Q: Much of this target's face is β-strand, with greasy side chains set among charged ones and strand backbone open to pairing. A binder has to cover the grease, answer the charges and line up its own backbone, all at once. How does a nanobody manage that? The target is the chitinase A N-terminal domain-containing protein from Paenibacillaceae, or perhaps one domain of it.
Target sequence: MSSDNLEGNGNFKVAMYMWWGTNGTTYRLYENGVLIDTQNLSDRTPSAQEAVSTIANKAKGNYEYRAELVNFAGVVSSDSIMIQVTK
Starting nanobody: QVQLQESGGGLVQAGGSLRLSCAASGSISDKDKVTWYRQAPGKQREWVATMVSRFLFAYASSVEGRFTLSRDNAKNTVYLQMNSLKPEDTAVYYCNLKKGSLDYWGQGTQVTVSS

Here is the predicted structure of the unmutated complex.
């Protein structure tokens, strides 16, 4: 098992929670560089902003998921997760 | 060298809740990845959930909505809140901390869900 990869089946969820940053207006999710989900966000003070993307029925392979939190000034937070589908 | 200690496992009836803890001997930075895996007897280790940063999380579909990751940086601890537990959640749960190319593993904590 590679130390850099998560292993899973082709069904999982990717979730964004923003506890410590500038509020966004839009969440974007890319799979291997292709935009696959966009959700509008609202002010949830004092709660964190959140978005959940459902990923289903992926064939075996490696998938990079990059999430962006976006506001009027551009991308204010982003991060990526690598998921390996093995089943 | 970071050491991880899981705790919070136990025996619980179906529908119940447990909170697992993964305590690290050093700090968990915003770029560190924390993953929970589980392994039932006779089965392969299964990915459960990952906290990539304070921002991005991923959950196996079988646990989404029931399990929630969180962390307390002052205590260098990541939590897995497990609600609405089912017998199929019975397993040893392992915590993995990834700091760059380095992997650290705990020894596991047993969760048993009776019907």
């Amino acid at each position: 098992m590679s130390s850099d990869n998560l292993e899973g089946n082709g069904n999982f969820k990717v979730a964004m929670y923003m506890w410590w940053g500038t509020n966004g207006t839009t969440y974007r999710l890319y799979e291997n560089g292709v935009l696959i989900d966009t959700q509008n966000l609202s002010d949830r003070t004092p709660s964190a902003q959140e978005a959940v993307s459902t990923i289903a029925n992926k064939a075996k392979g490696n998938y990079e998921y990059r999430a962006e939190l976006v506001n009027f000034a551009g991308v204010v937070s982003s991060d990526s997760i690598m998921i390996q589908v093995t089943k | 060298q970071v050491q991880l200690q899981e705790s919070g496992g136990g025996l619980v009836q179906a529908g119940g809740s447990l909170r697992l803890s993964c305590a690290a001997s050093g700090s968990i930075s915003d770029k560190d990845k924390v993953t929970w895996y589980r392994q039932a007897p006779g089965k392969q280790r299964e990915w459960v959930a990952t906290m990539v940063s304070r921002f991005l999380f991923a959950y196996a579909s079988s646990v989404e909505g029931r399990f929630t990751l969180s962390r307390d940086n002052a205590k260098n601890t990541v939590y897995l809140q497990m609600n609405s537990l089912k017998p199929e959640d019975t397993a040893v749960y392992y915590c993995n901390l990834k700091k760059g190319s380095l992997d650290y593993w705990g020894q596991g904590t047993q969760v048993t869900v009776s019907s």

A: Mostly with CDR2. In the starting model, the backbones of the binder's F55, F57 and Y59 pair with the target's Y17, A15 and K13. The binder's W47 covers the target's L6 and F12, L56 lies over D79, S80 and I81, and E64 forms a salt bridge with K13. Residues are counted straight along each chain, not by an antibody scheme. Every structure and every verdict on binding here is computed; none is a laboratory measurement.

Q: Trial 1 is F55T+Y59W, both in CDR2. F55 packs against the target's M16, M18, S77, S78 and D79 and pairs with Y17 through its backbone; Y59 has only its backbone pairing with K13. How does the pair rate for affinity: positive, negative or null?

A: Positive, by prediction. T55 keeps the Y17 pairing but touches less, only M16 and Y17. W59 keeps the K13 pairing and now also covers K13, A15 and V52. The larger aromatic surface probably helps, though the two substitutions aren't separated. The working design now carries T55 and W59.

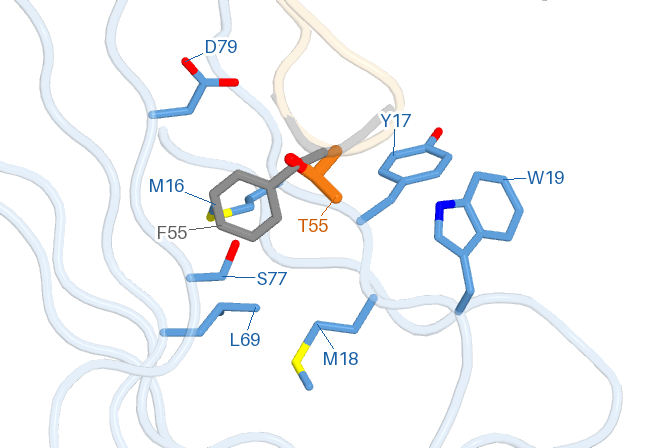
F55T in close-up, with the old side chain gray, the new one orange and target residues, including M16, Y17 and D79, blue. In every panel, a dashed line is a polar contact in that particular model; a bond that most other predictions lack is treated as absent in the text.

Q: Trial 2 is T55P. T55 touches M16 and Y17 and holds the backbone pairing with Y17. Is the variant a stronger binder than the working design?

A: No, it is predicted to be far weaker, and the model finds no placement it can trust. Proline stiffens the backbone and lacks the N–H of other residues, which likely suits a paired stretch badly. T55 stays.

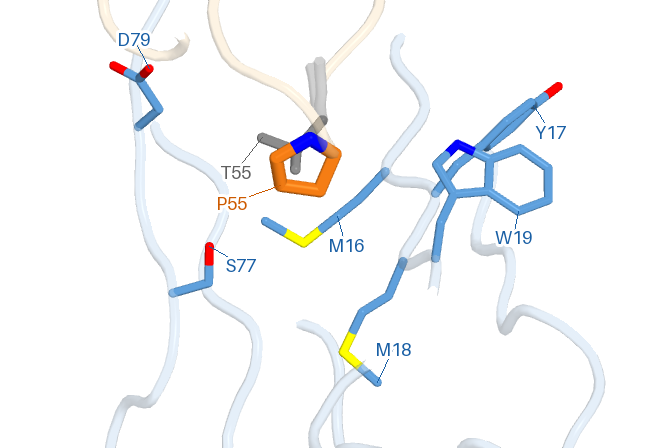
T55P in close-up, with target residues M16, Y17, W19 and D79 among those drawn.

Q: Trial 3 is L56R, also in CDR2, where L56 lies over D79, S80 and I81. Does it leave the nanobody binding better or worse?

A: Far worse, the model expects, with no dependable pose to read contacts from. D79 might seem to invite a positive charge, but arginine also gives up leucine's nonpolar surface beside I81, and that is the likelier problem. L56 stays.

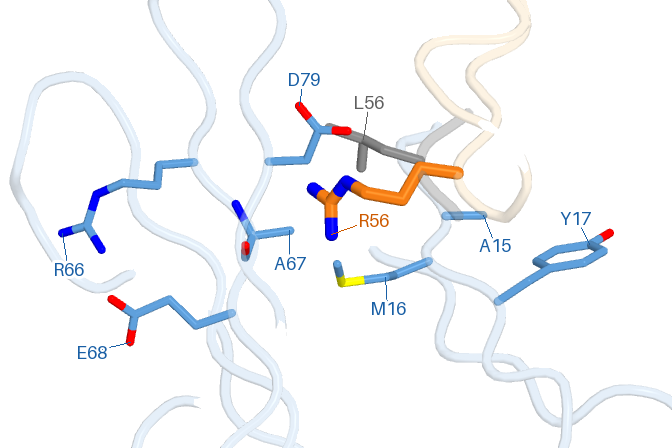
L56R laid onto the earlier design's pose, with target residues M16, Y17, A67 and D79 among those drawn.

Q: Trial 4 joins three CDR2 substitutions, R54K+T55D+L56F. R54 makes a hydrogen bond from its backbone to W19, T55 touches M16 and pairs with Y17, and L56 covers D79, S80 and I81. Would this make the binder better?

A: Probably not; it looks far worse in the prediction, and the interface can't be modelled with confidence. T55D puts a negative charge in the same loop that faces the target's D79, which may not help, but nothing here separates the three. The working design is unchanged.

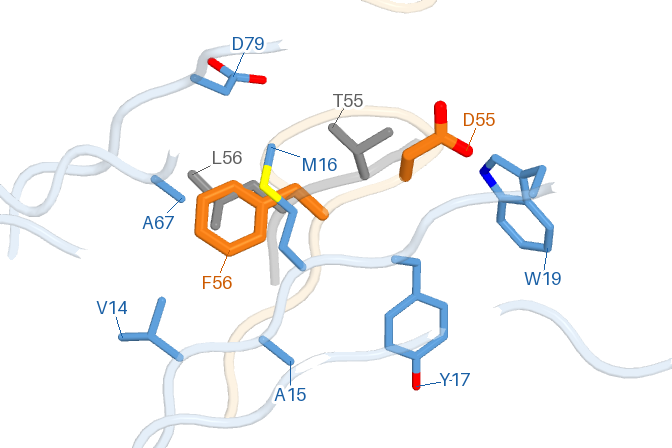
L56F and T55D laid onto the earlier design's pose, with target residues M16, Y17, A67 and D79 among those drawn.

Q: Trial 5 is K33R+W59Y. K33, in CDR1, forms a salt bridge with the target's D4; W59 covers K13, A15 and V52 while pairing with K13. Does the pair compromise recognition of the target?

A: Yes, recognition is badly compromised in the prediction, and no reliable pose emerges. Arginine keeps the positive charge that D4 favors, so the smaller ring at 59 is the more natural suspect, but this trial alone can't settle it. K33 and W59 both stay.

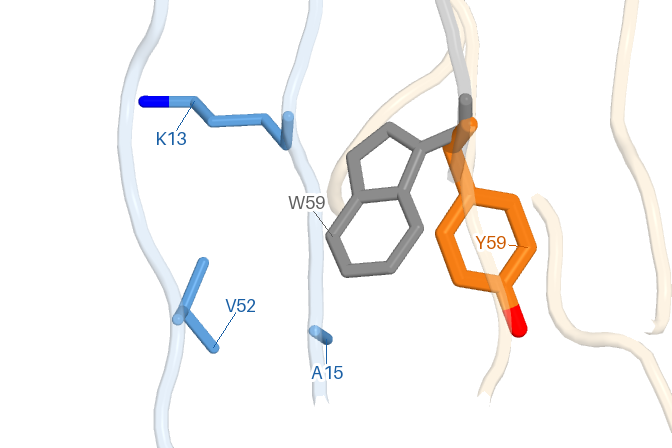
W59Y laid onto the earlier design's pose, with target residues K13, A15 and V52.

Q: Trial 6 is F57I+S101R. F57, in CDR2, packs against Y17 and pairs with A15 through its backbone; S101, in CDR3, only grazes S2. Positive, negative or null for affinity?

A: Null, most likely. I57 keeps both the A15 pairing and the contact with Y17, while R101 finds no lasting partner on the target. Isoleucine is still bulky and nonpolar, which may be why little changes. With no predicted gain, F57 and S101 remain.

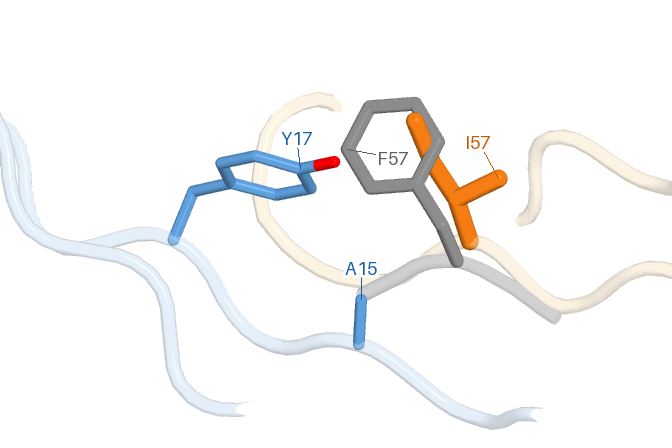
F57I in close-up, with target residues A15 and Y17.

Q: Trial 7 is S53T+A58I, both in CDR2. S53 hydrogen-bonds to D79, and A58 sits against V14. Is this a stronger binder than the working design?

A: No, far weaker by prediction, and the model can't say where the loop rests. Threonine keeps a hydroxyl, whereas isoleucine is much larger than alanine, so crowding near V14 is possible. The trial doesn't show which substitution matters. Both old residues stay.

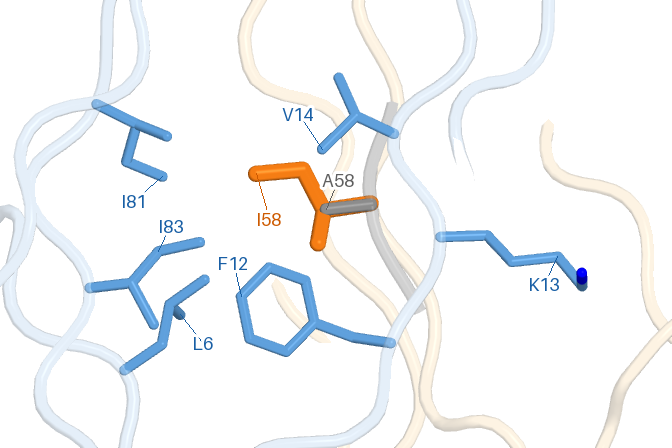
A58I in close-up, with target residues L6, K13, V14 and I81 among those drawn.

Q: Trial 8 changes three CDR2 positions, T50F+R54F+W59E. T50 packs against L6 and I81, R54's backbone bonds to W19, and W59 covers K13, A15 and V52 while pairing with K13. Better or worse binding?

A: Much worse, according to the model, which offers no firm interface. Glutamate could attract K13, but it gives up tryptophan's broad nonpolar surface over A15 and V52. That is a plausible cost, not a proven one, since three residues change together. None is carried forward.

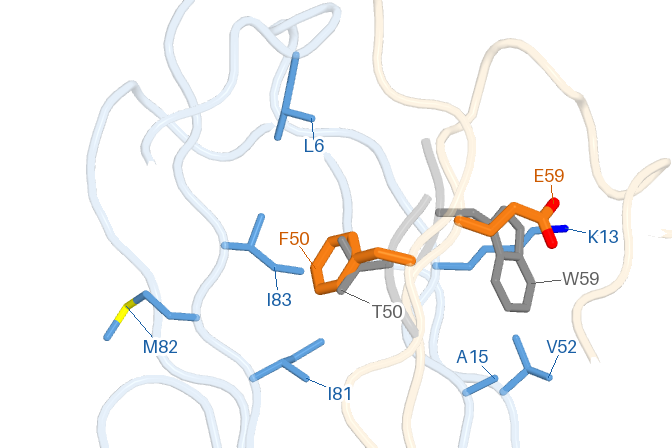
W59E and T50F in close-up, with target residues L6, K13, A15 and V52 among those drawn.

Q: Trial 9 is W59Y alone, with W59 still covering K13, A15 and V52 and pairing with K13. Would it make the binder better?

A: Probably not; the prediction is far worse, again without a settled pose. Tyrosine is aromatic too, but smaller, so it likely covers less. The size of the drop isn't fully explained, because the starting design had Y59 beside F55 and still gave a readable interface. This substitution alone is enough to account for a loss like trial 5's. W59 stays.

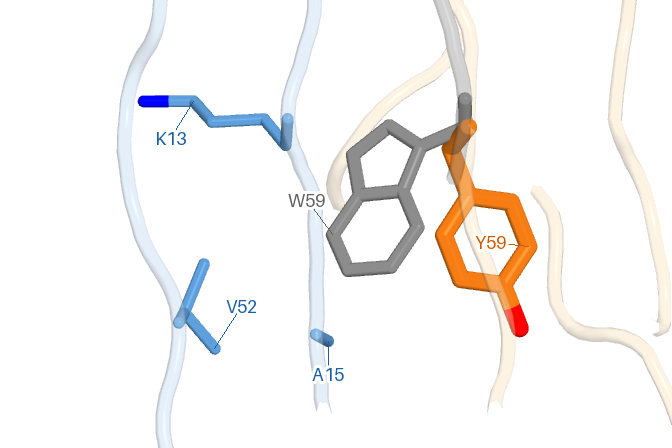
W59Y laid onto the earlier design's pose, with target residues K13, A15 and V52.

Q: Trial 10 is R54K+F57K+A58E in CDR2. R54's backbone bonds to W19, F57 packs on Y17 and pairs with A15, and A58 touches V14. Does this compromise recognition?

A: Yes, severely, the model predicts, and it gives no contacts worth trusting. F57K and A58E both bring charge to spots that meet Y17 and V14 through nonpolar side chains, a likely mismatch. Their separate shares are unknown. The working design stands.

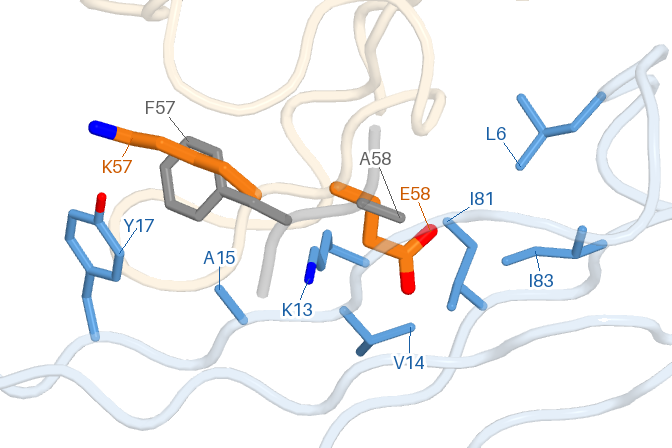
A58E and F57K laid onto the earlier design's pose, with target residues K13, V14, A15 and Y17 among those drawn.

Q: Trial 11 is L56F alone. L56 lies over D79, S80 and I81. Positive, negative or null?

A: Strongly negative, most likely, with the bound arrangement left unresolved. Phenylalanine is as greasy as leucine, so polarity isn't the trouble; its bulky, rigid ring may simply fit poorly here. L56 stays.

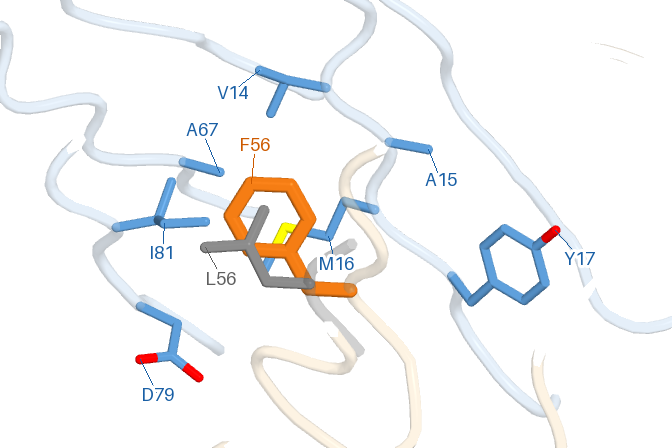
L56F laid onto the earlier design's pose, with target residues M16, A67, D79 and I81 among those drawn.

Q: Trial 12 is T55D+A58L+W59Y. T55 touches M16 and pairs with Y17, A58 sits against V14, and W59 covers K13, A15 and V52 and pairs with K13. Is it a stronger binder?

A: No, much weaker in the prediction, and the contacts can't be read. W59Y alone already brings a large predicted loss, so this result says little about aspartate at 55 or leucine at 58. All three old residues stay.

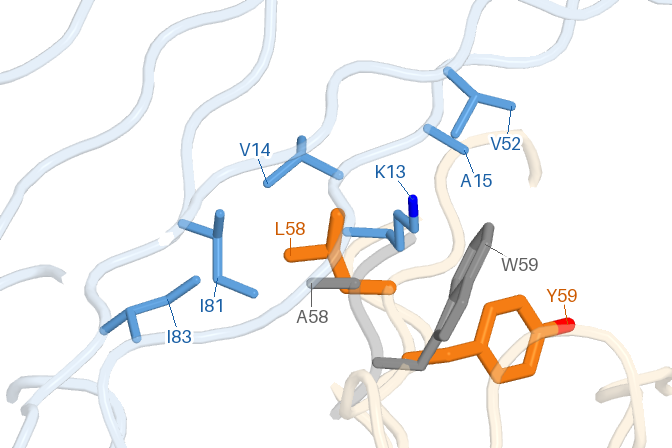
W59Y and A58L laid onto the earlier design's pose, with target residues K13, V14, A15 and V52 among those drawn.

Q: Trial 13 is L56I+F57Y. L56 covers D79, S80 and I81; F57 packs on Y17 and pairs with A15. Better or worse?

A: Far worse, by prediction, and no trustworthy pose comes out. Both changes look mild: isoleucine moves leucine's branch closer to the backbone, and tyrosine adds a hydroxyl to the ring. Either might disturb a close fit, but the contacts don't say which. L56 and F57 remain.

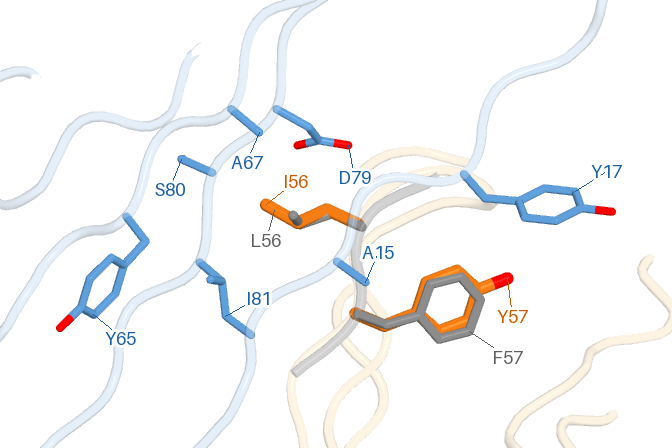
L56I and F57Y in close-up, with target residues A15, Y17, A67 and D79 among those drawn.

Q: Trial 14 is F57T alone. F57 packs on Y17 and pairs with A15. Would this make the binder better?

A: Probably not; it looks far worse, and the model loses its grip on the pose. Threonine is smaller and more polar than phenylalanine, so it likely offers Y17 too little nonpolar surface. The bulkier isoleucine of trial 6 held that contact. F57 stays.

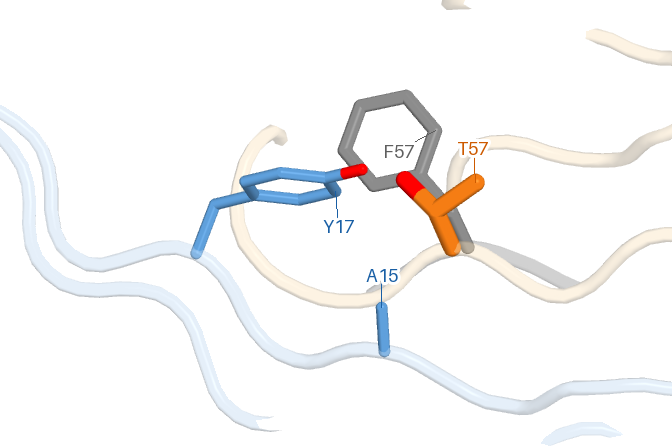
F57T in close-up, with target residues A15 and Y17.

Q: Trial 15 is L56M alone, with L56 over D79, S80 and I81. Does it compromise recognition of the target?

A: No, recognition is predicted to improve. M56 keeps those three contacts and adds M16, Y65 and A67. Methionine's long, flexible, nonpolar chain probably reaches more of the patch than leucine can. The working design now carries M56.

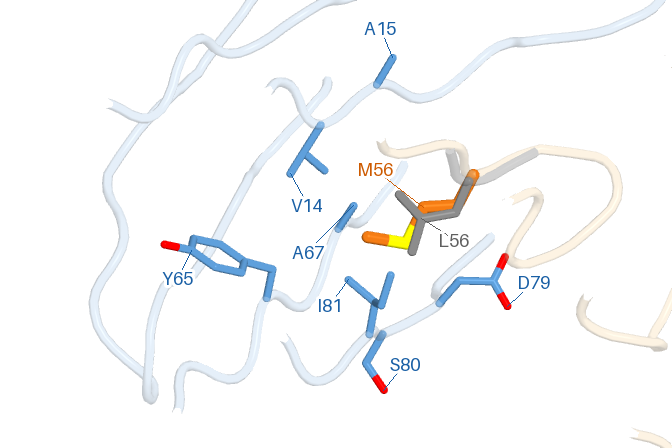
L56M in close-up, with target residues Y65, A67, D79 and I81 among those drawn.

Q: Trial 16 is S53Q+W59Y. S53 hydrogen-bonds to D79; W59 covers K13, A15 and V52 and pairs with K13. Positive, negative or null?

A: Clearly negative, most likely, with no usable interface. Tyrosine at 59 again gives up aromatic surface, and trial 9 shows that it can be costly without help, so S53Q goes unjudged. S53 and W59 stay.

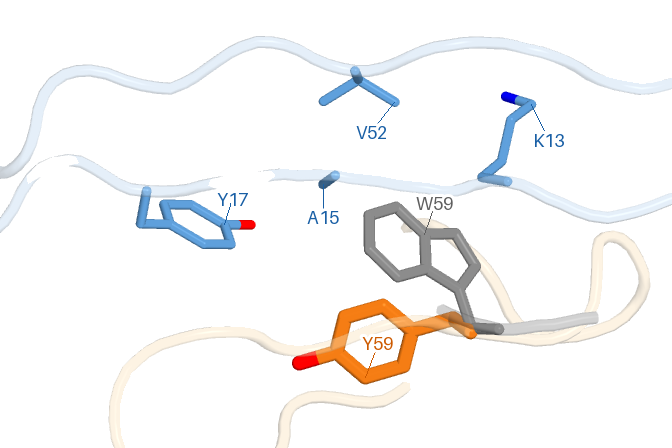
W59Y laid onto the earlier design's pose, with target residues K13, A15, Y17 and V52.

Q: Trial 17 is T50V+M56L. T50 packs on I81, and M56 touches M16, Y65, A67, D79, S80 and I81. Is it stronger than the working design?

A: Yes, stronger, the model predicts. L56 loses M16 and Y65, but V50 now packs on L6. Elsewhere, E46 forms a salt bridge with K87, W47 reaches I83, and D103 hydrogen-bonds to S3. Valine's nonpolar side chain probably suits L6, though T50V is never tested alone. V50 and L56 go forward.

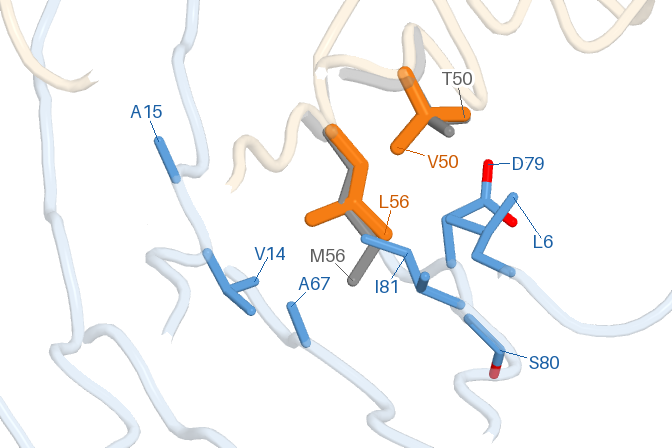
M56L and T50V in close-up, with target residues L6, A67, D79 and I81 among those drawn.

Q: Trial 18 is K33R+L56M+S101K. K33 now hydrogen-bonds to the backbone of S3, L56 covers A67, D79, S80 and I81, and S101 has no steady partner. Better or worse?

A: Better, by prediction. R33 keeps the backbone contact and adds a hydrogen bond to S3 itself, while M56 regains M16 and Y65. N96, D103 and W105 gain contacts at S3 too. Arginine can form more hydrogen bonds than lysine, which may help; K101 still touches nothing steadily. The gain can't be divided among the three, but R33, M56 and K101 all go forward.

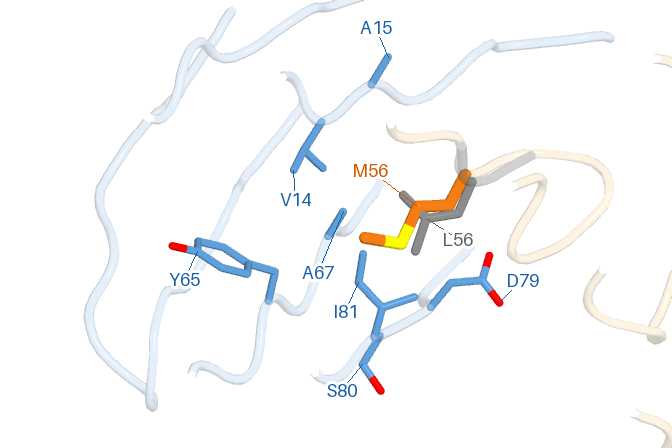
L56M in close-up, with target residues Y65, A67, D79 and I81 among those drawn.

Q: Trial 19 is W59D alone. W59 covers K13, A15 and V52 and pairs with K13. Would it make the binder better?

A: Probably not; it looks far worse. D59 merely brushes M1, and the K13 pairing is gone. T35 loses L6, and W47 loses both I83 and its backbone pairing with E7. Aspartate is charged and small, so it likely can't replace the aromatic cover, whatever its attraction to K13. W59 stays.

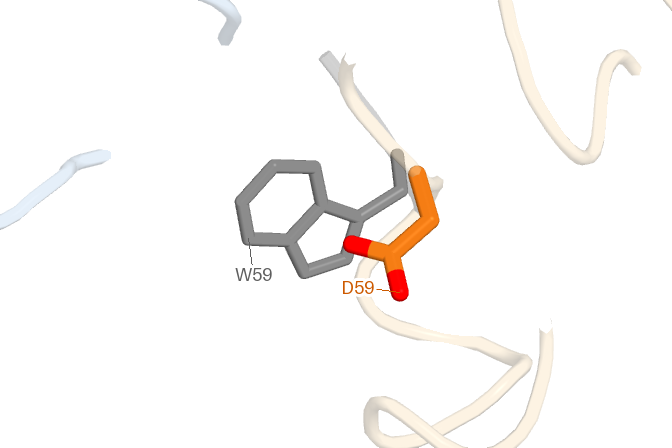
W59D in close-up, with the old binder laid onto the new pose and no target residue close enough to be drawn.

Q: Which design is the overall best, then?

A: The one from trial 18, which is the start plus K33R, T50V, F55T, L56M, Y59W and S101K. It is predicted to bind far better than the start, and its modelled interface is confident.
Best design: QVQLQESGGGLVQAGGSLRLSCAASGSISDKDRVTWYRQAPGKQREWVAVMVSRTMFAWASSVEGRFTLSRDNAKNTVYLQMNSLKPEDTAVYYCNLKKGKLDYWGQGTQVTVSS

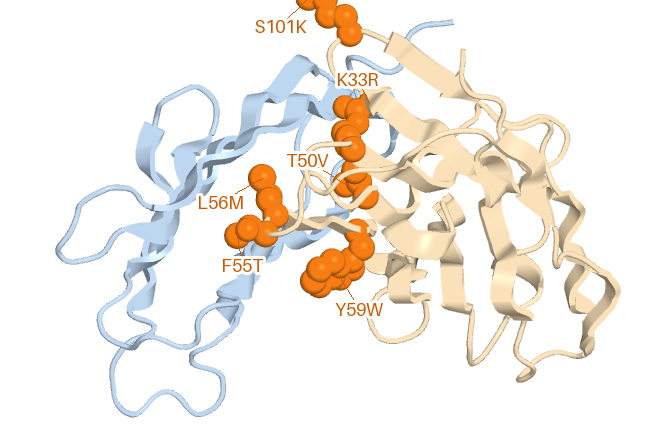
The whole final complex, with the target pale blue, the binder pale orange and the side chains that differ from the start shown as orange spheres.

Q: What does this target want from a binder?

A: The predictions favor a CDR2 that pairs its backbone with the target's K13, A15 and Y17 while laying nonpolar side chains over the strands. Position 59 wants tryptophan over K13, A15 and V52: tyrosine and aspartate each fail alone, and glutamate fails in company. Position 56 wants a flexible nonpolar chain. Methionine and leucine both appear in improved designs, and methionine touches more; arginine and phenylalanine are best avoided, and isoleucine is seen only in a losing pair.

Position 57 wants nonpolar bulk against Y17. Phenylalanine serves, isoleucine seems tolerated, and threonine does not suffice. At 55, threonine works and proline should be avoided. At 58, small alanine is the safe choice beside V14, since every larger replacement comes with a loss, though never alone. Valine at 50, near L6, and arginine at 33, near S3, both arrive in winning combinations, so their own worth is likely but unproven.

Around this core, the model has W47 covering L6, F12 and I83, S53 bonding to D79, and charges meeting their opposites: E64 with K13, E46 with K87 and K98 with D4. Those residues are worth keeping, although only S53 is ever varied, and never by itself. The main things to avoid are charge in place of CDR2's nonpolar contacts and anything that disturbs its backbone pairing.